The target is the phage tail assembly chaperone protein (E, or 41 or 14) of Pseudobacteriovorax antillogorgiicola.

Target sequence: MKYELIYPMEFEGEEITAIKLTEFLTVGQSRAISRAQSIEDEEERGLEIMAIILQKPRAFIDQLSTDDLEEISDDVERLLSKPKKNRRRRGGDQIQKTAANSI

Starting nanobody, numbered sequentially along its chain: QVQLVESGGGLVQAGGSLRLSCAASGYIDSLLLMGWYRQAPGKERELVAGIRLRLGFTYYADSVKGRFTISRDNAKNTVYLQMNSLKPEDTAVYYCAARGWDSRTFDYWGQGTQVTVSS

Predicted complex (target, then binder):
């Protein structure tokens, strides 16, 4: 999934006009989000979670316009809040469902 | 099927404080955002404060910034609005509202609680 920036920006010498959004969380991302729960400051924790999901360094997140941060946050919240259902693994076999409350 | 139950409204003198609570129950894992709206007589309902339930980002109307704080109890599905330095213009019915993952608008509403600030 692709999000087009309202305000394009330059990051590390490259012009950024869009951000790729994942459709699901990997095990690595889920573990990193769990570790981020130890961050006491709620805003700082949220920005760290954002960085994990977008697979971007924190400096990238800090450079986003507030309008873009709000739009991306909506998509990220949807990803984090999706109801856990019996999901099939890729590969055609019904093997293991994801945990209902993995985050 | 989410239910929102509000508490904490009442009468308070100007300069005082009040804390509203909103408990969510039902299919709450589907919620993205919870917040507080208010409606004074003869005015349109306005968003007062909101919080993203997983990211924790907050929003405040300019008229309450610095005086009101929205927060969430991580152990419970309860959202709070701490209202400090209350003014007569804060008098309104306050509604808890929530937005689900499959919606772009607030779909769930509490019944509202009256907050009255006397001078």

Every structure and effect on binding here is a computed guess, presumably a reasonable one, and none has been measured.

Will the target be bound less tightly after R52G than by the starting baseline? Yes, much less tightly, the prediction says. The binder's R52, in CDR2, lies against the target's S73, D74 and E77 and forms a salt bridge with D74. Glycine supplies neither charge nor packing surface, which probably explains why no reliable binding position emerges.

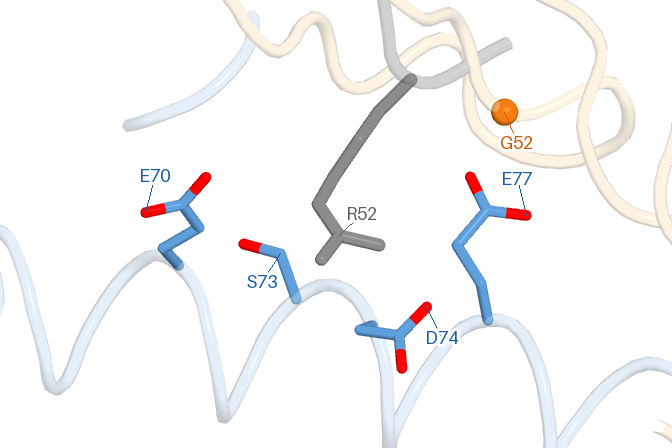
R52G near target E70, S73, D74 and E77, with the old side chain in gray, the new in orange and target residues in blue. Each close-up shows one of several predicted models, with close polar atoms joined by dashes; the text follows the consensus of the predictions, so the two can differ.

Would swapping the baseline for G56N+W101F improve our hit? No, a large setback is predicted. The binder's G56, in CDR2, only grazes target E42 and E77, while its W101, in CDR3, rests on target K82 and P83 and makes a backbone hydrogen bond to R78. The design cannot be placed with confidence, and either the added bulk at 56 or the smaller ring at 101 could be responsible.

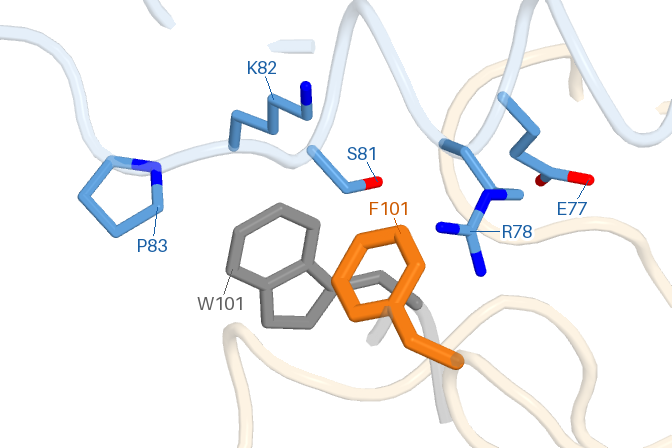
W101F near target E77, R78, S81, K82 and P83.

Is L55Y+R104T a stronger binder than the baseline? No, it is predicted to be far weaker, with no dependable pose. The binder's L55, in CDR2, nestles among target G46, I49, S73, V76, E77 and L80, a largely nonpolar patch that may not accommodate tyrosine. Threonine at 104, in CDR3, removes a positive charge close to target R78, but any benefit is hidden in the pair.

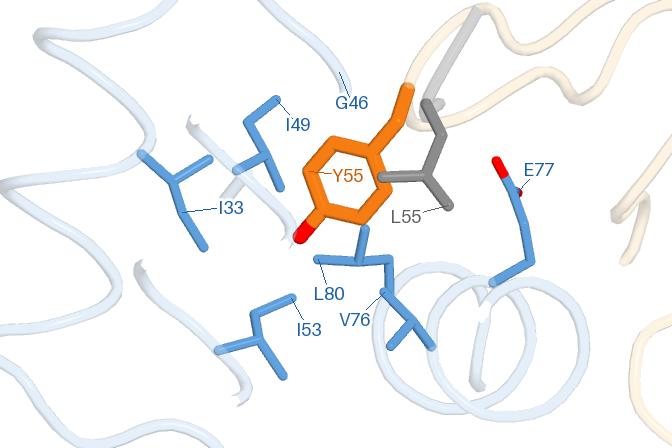
L55Y near target G46, I49, V76, E77 and L80, with the variant laid onto the earlier pose.

Is L33V+R104K worse at binding than the baseline? No, it is predicted to be better, and it becomes the baseline. Binder position 33, in CDR1, has no steady target contact before or after. K104 stays near the positive target R78, as arginine did, but in a shifted pose it forms salt bridges with target E71 and D74. These are a plausible source of the gain, though an indirect effect of V33 cannot be excluded.

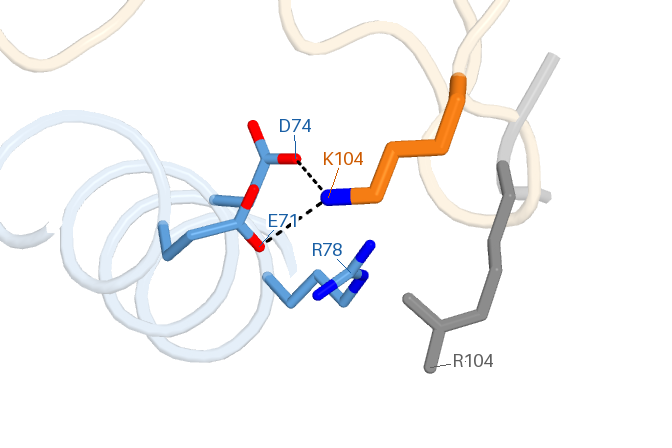
R104K near target E71, D74 and R78.

Will the target be bound less tightly after R52K+F57Y? Yes, far less tightly in the prediction, which finds no convincing pose. The binder's R52 now pairs with target E70 and D74 and hydrogen-bonds to the E70 backbone, a network that lysine's single amino group may not sustain. The binder's F57, in CDR2, sits on target G46, L47 and M50, where tyrosine would bring a polar hydroxyl to a greasy surface. Either change could be at fault.

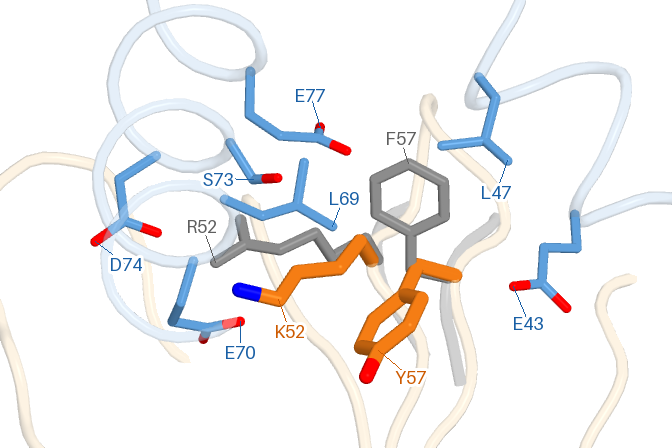
R52K+F57Y near target E43, L47, E70, D74 and E77, with the variant laid onto the earlier pose.

Would trading the baseline for L32K+G56S improve our hit? No, the prediction is a major setback. The binder's L32, in CDR1, leans on target D74, E77 and R78, and its G56 just brushes target E42. Lysine replaces a compact nonpolar group with a flexible charged one, and serine may restrict the CDR2 backbone. With no trustworthy pose, both explanations remain guesses.

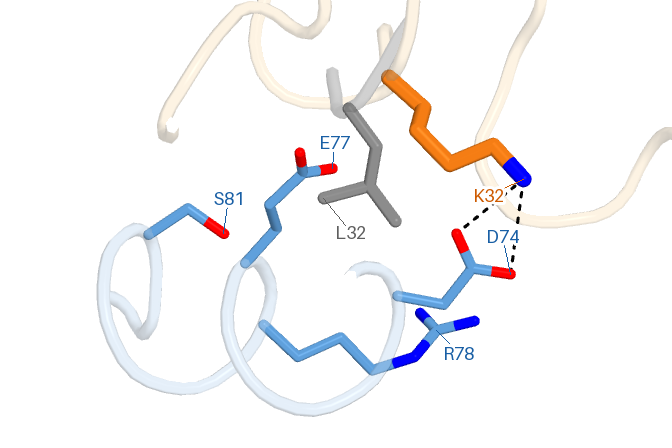
L32K near target D74, E77, R78 and S81.

Is L32H+F57H a stronger binder than the baseline? No, it is expected to be much weaker, and its placement is uncertain. The binder's L32 covers target D74, E77 and R78, and its F57 covers target G46, L47 and M50. Histidine makes both positions more polar and may seal these surfaces less well, but the two effects cannot be separated.

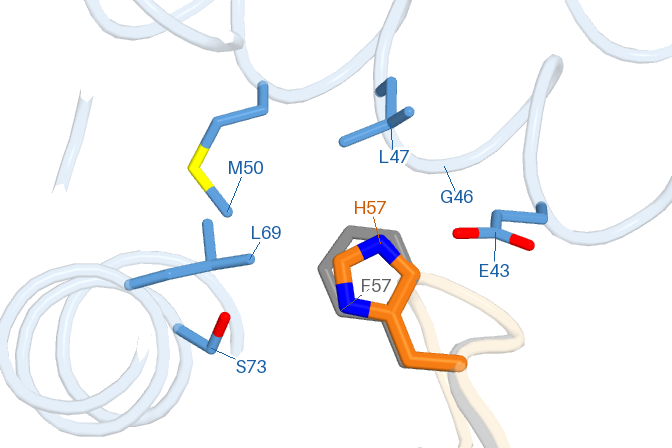
F57H near target G46, L47, M50 and S73, with the variant laid onto the earlier pose.

Is L55M worse at binding than the baseline? Yes, far worse by prediction. The binder's M55 keeps leucine's contacts with target G46, I49, M50, V76 and E77 but loses S73. The pose shifts, and the salt bridge to target E77 passes from binder R54 to R52. These modest differences hardly explain so large a drop, though the patch may prefer leucine's branched shape.

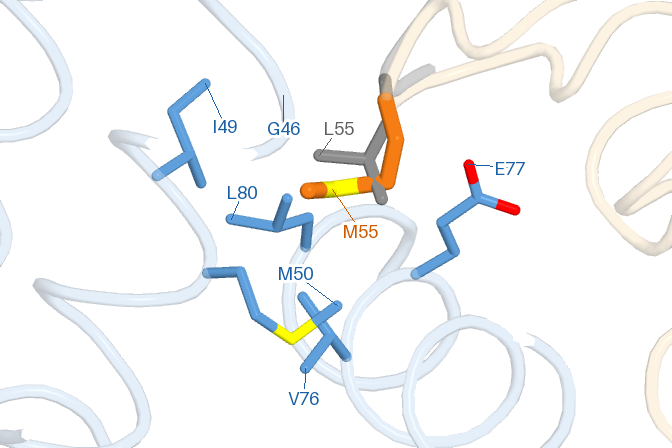
L55M near target G46, I49, M50, V76 and E77, with the old binder laid onto the new pose.

Will the target be bound less tightly after L32F+F57R? Yes, a looser hold is predicted. The binder's F32 touches the same target residues as leucine. Its R57, however, leaves target G46, L47 and M50 for E43 and L69, adding a salt bridge with E70 and hydrogen bonds to S73 and the I103 backbone. The pose moves and binder W101 comes off target R78. The new polar bonds may not repay the lost nonpolar packing, although F32 could share the blame.

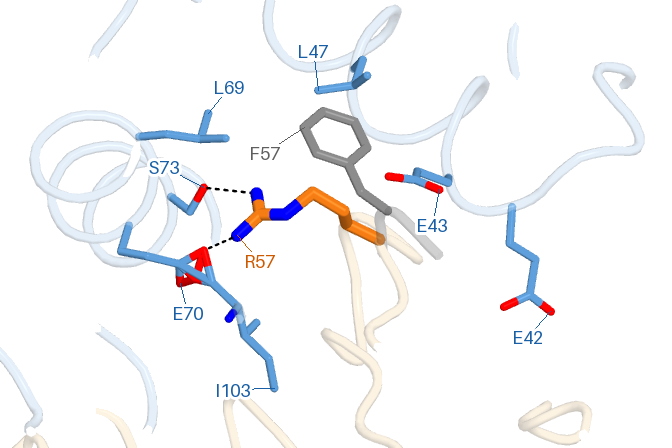
F57R near target E43, L47, L69, E70, S73 and I103.

Would replacing the baseline with L32K alone improve our hit? No, it is a predicted setback. The binder's K32 forms a salt bridge with target D74 but gives up leucine's packing along D74, E77 and R78. As the pose shifts, binder R54 loses its hydrogen bond and salt bridge to target E77, and binder L55 leaves target M50. Binder R52 picks up a bridge to E77, yet the exchange seems to cost more than it returns.

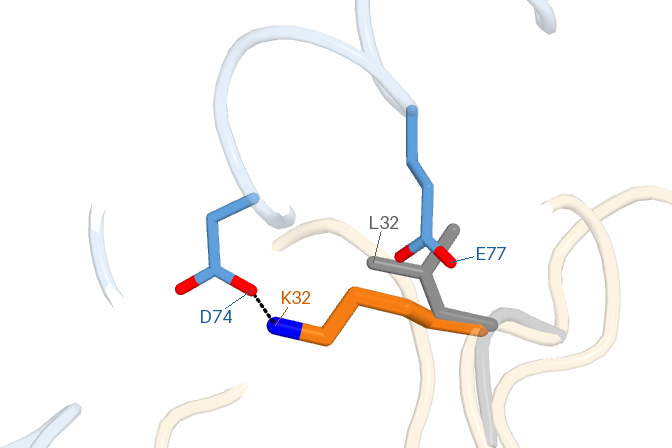
L32K near target D74 and E77, with the old binder laid onto the new pose.

Is R52H+G56R a stronger binder than the baseline? No, it is computed to be far weaker. The binder's H52 still lies on target S73, D74 and E77 and hydrogen-bonds to D74, but arginine's salt bridges and its bond to the E70 backbone are gone. The binder's R56 gains a hydrogen bond to target Q37 while approaching the positive R45, and the pose shifts. Lost attraction and new repulsion may both contribute.

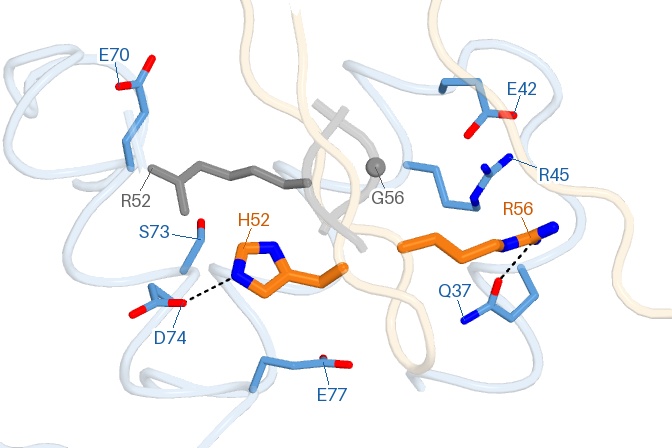
R52H+G56R near target Q37, R45, E70, S73, D74 and E77.

Is L32I worse at binding than the baseline? No, it is predicted to be far better, and it becomes the baseline, keeping L33V+R104K. The binder's I32 stays on target D74 and E77 but no longer touches R78. Binder W101 loses its backbone hydrogen bond to R78, while binder K104 is no longer close to that like charge. Less repulsion and a better fit for isoleucine's shape may help, but the contacts only partly explain the size of the gain.

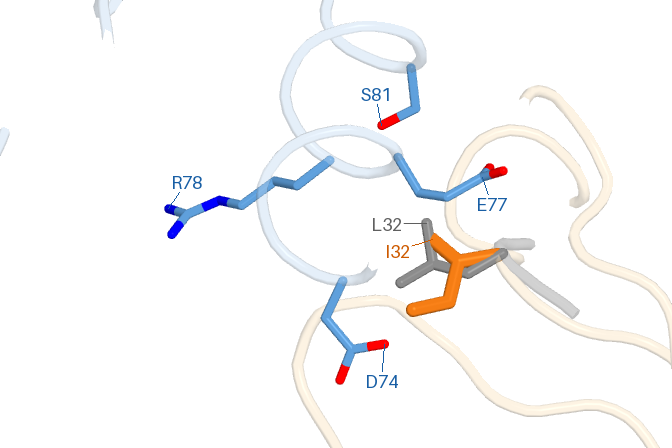
L32I near target D74, E77, R78 and S81.

Will the target be bound less tightly after R99K? Yes, a much weaker grip is predicted. The binder's R99, in CDR3, forms a salt bridge with target D74, whereas K99 loses that bridge and sits near the positive target R78. Binder I32 also slips off D74, and binder R54 loses its bridge to target E77. Charge alone seems insufficient here without arginine's reach and broad tip.

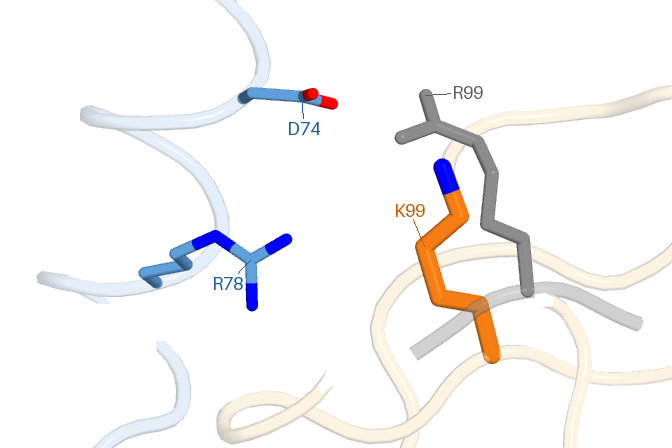
R99K near target D74 and R78.

Would swapping the baseline for L55Y+K104Y improve our hit? No, a severe setback is predicted, with no credible pose. Tyrosine at binder position 55 may crowd the patch around target I49, M50 and V76, and at 104 it cannot keep lysine's salt bridges with target E71 and D74. Both designs containing L55Y fare badly, but each also alters 104, so neither isolates it.

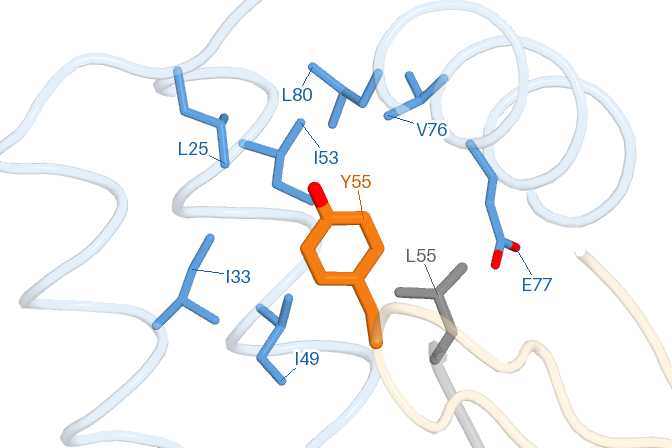
L55Y near target I49, I53, V76, E77 and L80.

Is L55F+R99G a stronger binder than the baseline? No, it is modelled as far weaker. The binder's F55 stays in the nonpolar patch and reaches target I53, but loses G46 and the backbone hydrogen bond to E77. Its G99 has no steady contact, so that salt bridge to target D74 disappears. The pose shifts, and binder R52 lets go of the target's E70 backbone and E77. Either the bigger ring or the missing charge could drive the loss.

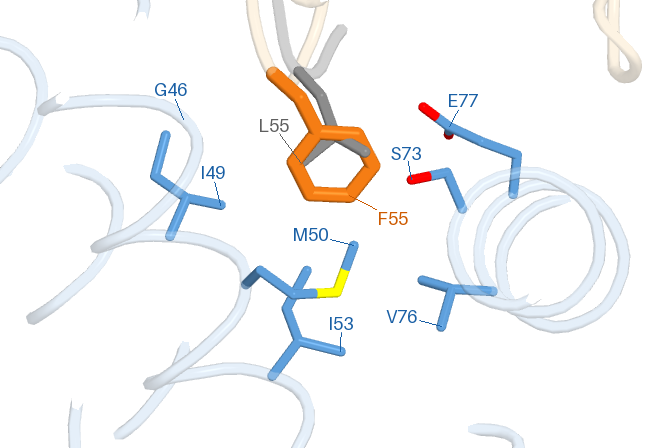
L55F near target G46, I49, M50, I53, V76 and E77.

Is I32M worse at binding than the baseline? Yes, it is predicted to be worse. The binder's M32 lies on target E77 and R78, where isoleucine lies on D74 and E77. Some new backbone hydrogen bonds appear, but binder R52 loses its bond to the target's E70 backbone, and binder R54 its salt bridge to E77. Being nonpolar is apparently not enough, and the longer, more flexible chain may fit less neatly.

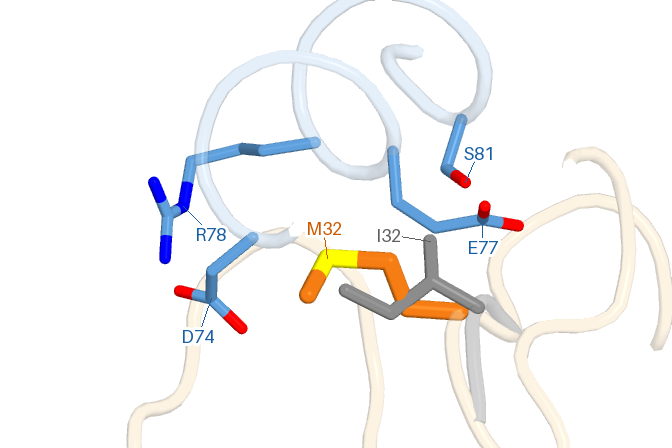
I32M near target D74, E77, R78 and S81, with the old binder laid onto the new pose.

Will the target be bound less tightly after R52Q? Yes, far less tightly, according to the prediction. The binder's Q52 hydrogen-bonds to target S73 and still touches E77, but loses the D74 salt bridge and the bond to the E70 backbone. Binder I32, L55 and W101 also lose some packing. A neutral amide seems a poor substitute for arginine on this acidic helix.

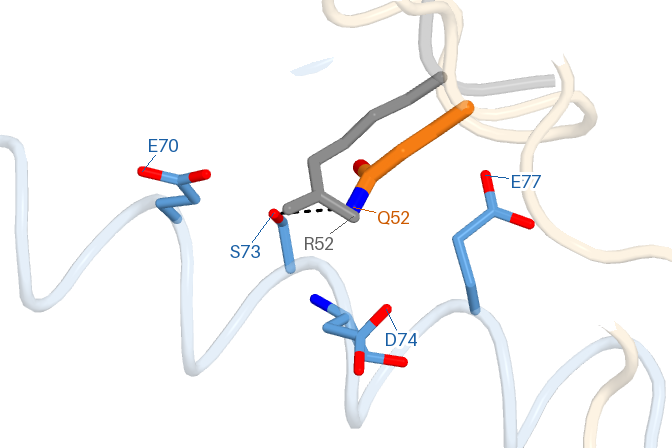
R52Q near target E70, S73, D74 and E77.

Would exchanging the baseline for R52Y improve our hit? No, it is computed to be a large setback. The binder's Y52 keeps the packing on target S73, D74 and E77, but offers D74 a hydrogen bond in place of a salt bridge and loses the E70 backbone bond. Binder K104 also loses its bridges to target E71 and D74. Filling the space apparently cannot replace arginine's charge and bonding geometry.

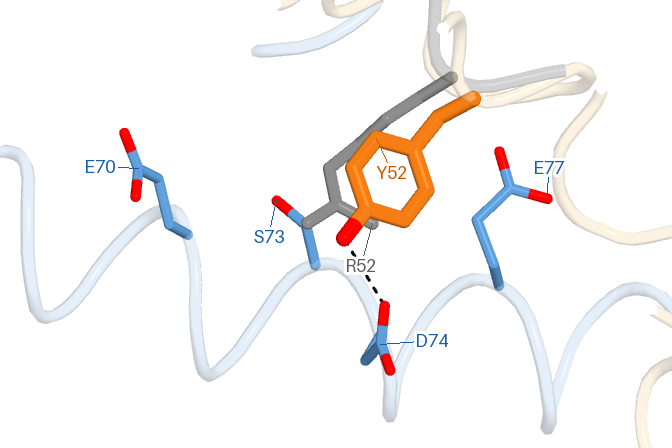
R52Y near target E70, S73, D74 and E77.

Is G56V+W101Y a stronger binder than the baseline? No, it is predicted to be much weaker. The binder's V56 rests on target E42, which glycine only skims. Its Y101 keeps tryptophan's contact with target R78 and adds packing and a backbone hydrogen bond with R89. The pose shifts, but these added contacts do not explain the decline. Valine may strain a loop that needs glycine, or the smaller ring may matter.

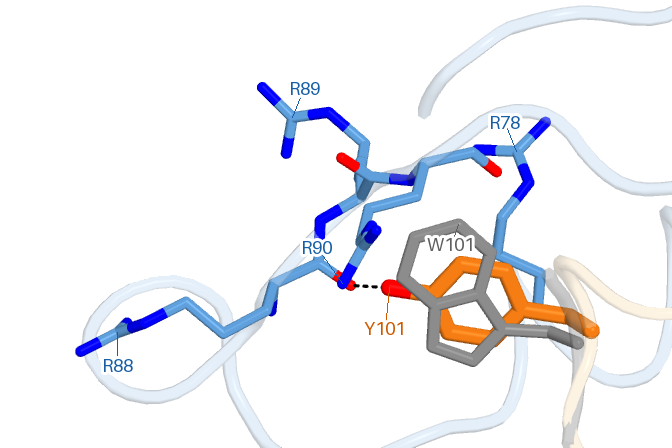
W101Y near target R78, R88, R89 and R90, with the old binder laid onto the new pose.

The best design overall carries L32I+L33V+R104K. It is predicted to bind far better than the starting nanobody, with a confidently modelled interface.

Final sequence: QVQLVESGGGLVQAGGSLRLSCAASGYIDSLIVMGWYRQAPGKERELVAGIRLRLGFTYYADSVKGRFTISRDNAKNTVYLQMNSLKPEDTAVYYCAARGWDSKTFDYWGQGTQVTVSS

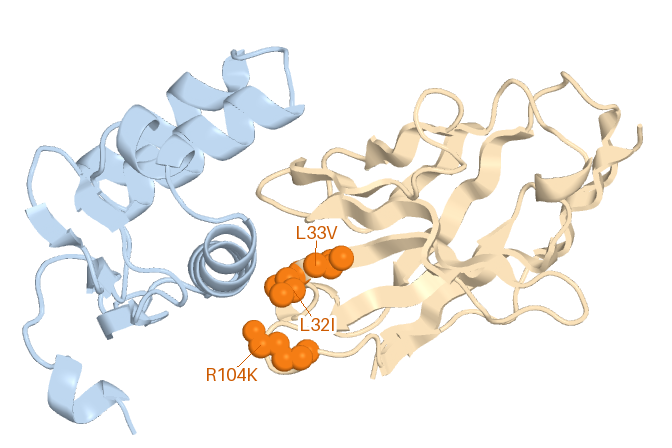
The final complex, with the target in pale blue, the binder in pale orange and side chains that differ from the start as orange spheres.

The predictions favor a binder that meets the target's acidic helix with well-placed positive charges. Binder R52, R99 and K104 converge on target D74, with K104 also reaching E71, while binder R54 pairs with target E77. Arginine is preferred over every alternative tried at 52 and 99. Lysine looks suitable at 104, though it is introduced together with V33.

Beside these charges, the predictions favor nonpolar side chains of particular shapes: leucine at binder position 55 against target I49, M50 and V76, phenylalanine at 57 over target G46, L47 and M50, and isoleucine at 32 on target D74 and E77. Binder G56 and W101 also seem worth keeping, although changes to them, like those to F57, appear only in pairs.

The predictions argue against neutralizing the charges that face target D74, bringing positive groups closer to target R78, and trading nonpolar packing for an extra salt bridge. Even conservative changes such as L55M and R99K carry a large predicted cost, so the shape of a side chain appears to matter here along with its chemical class.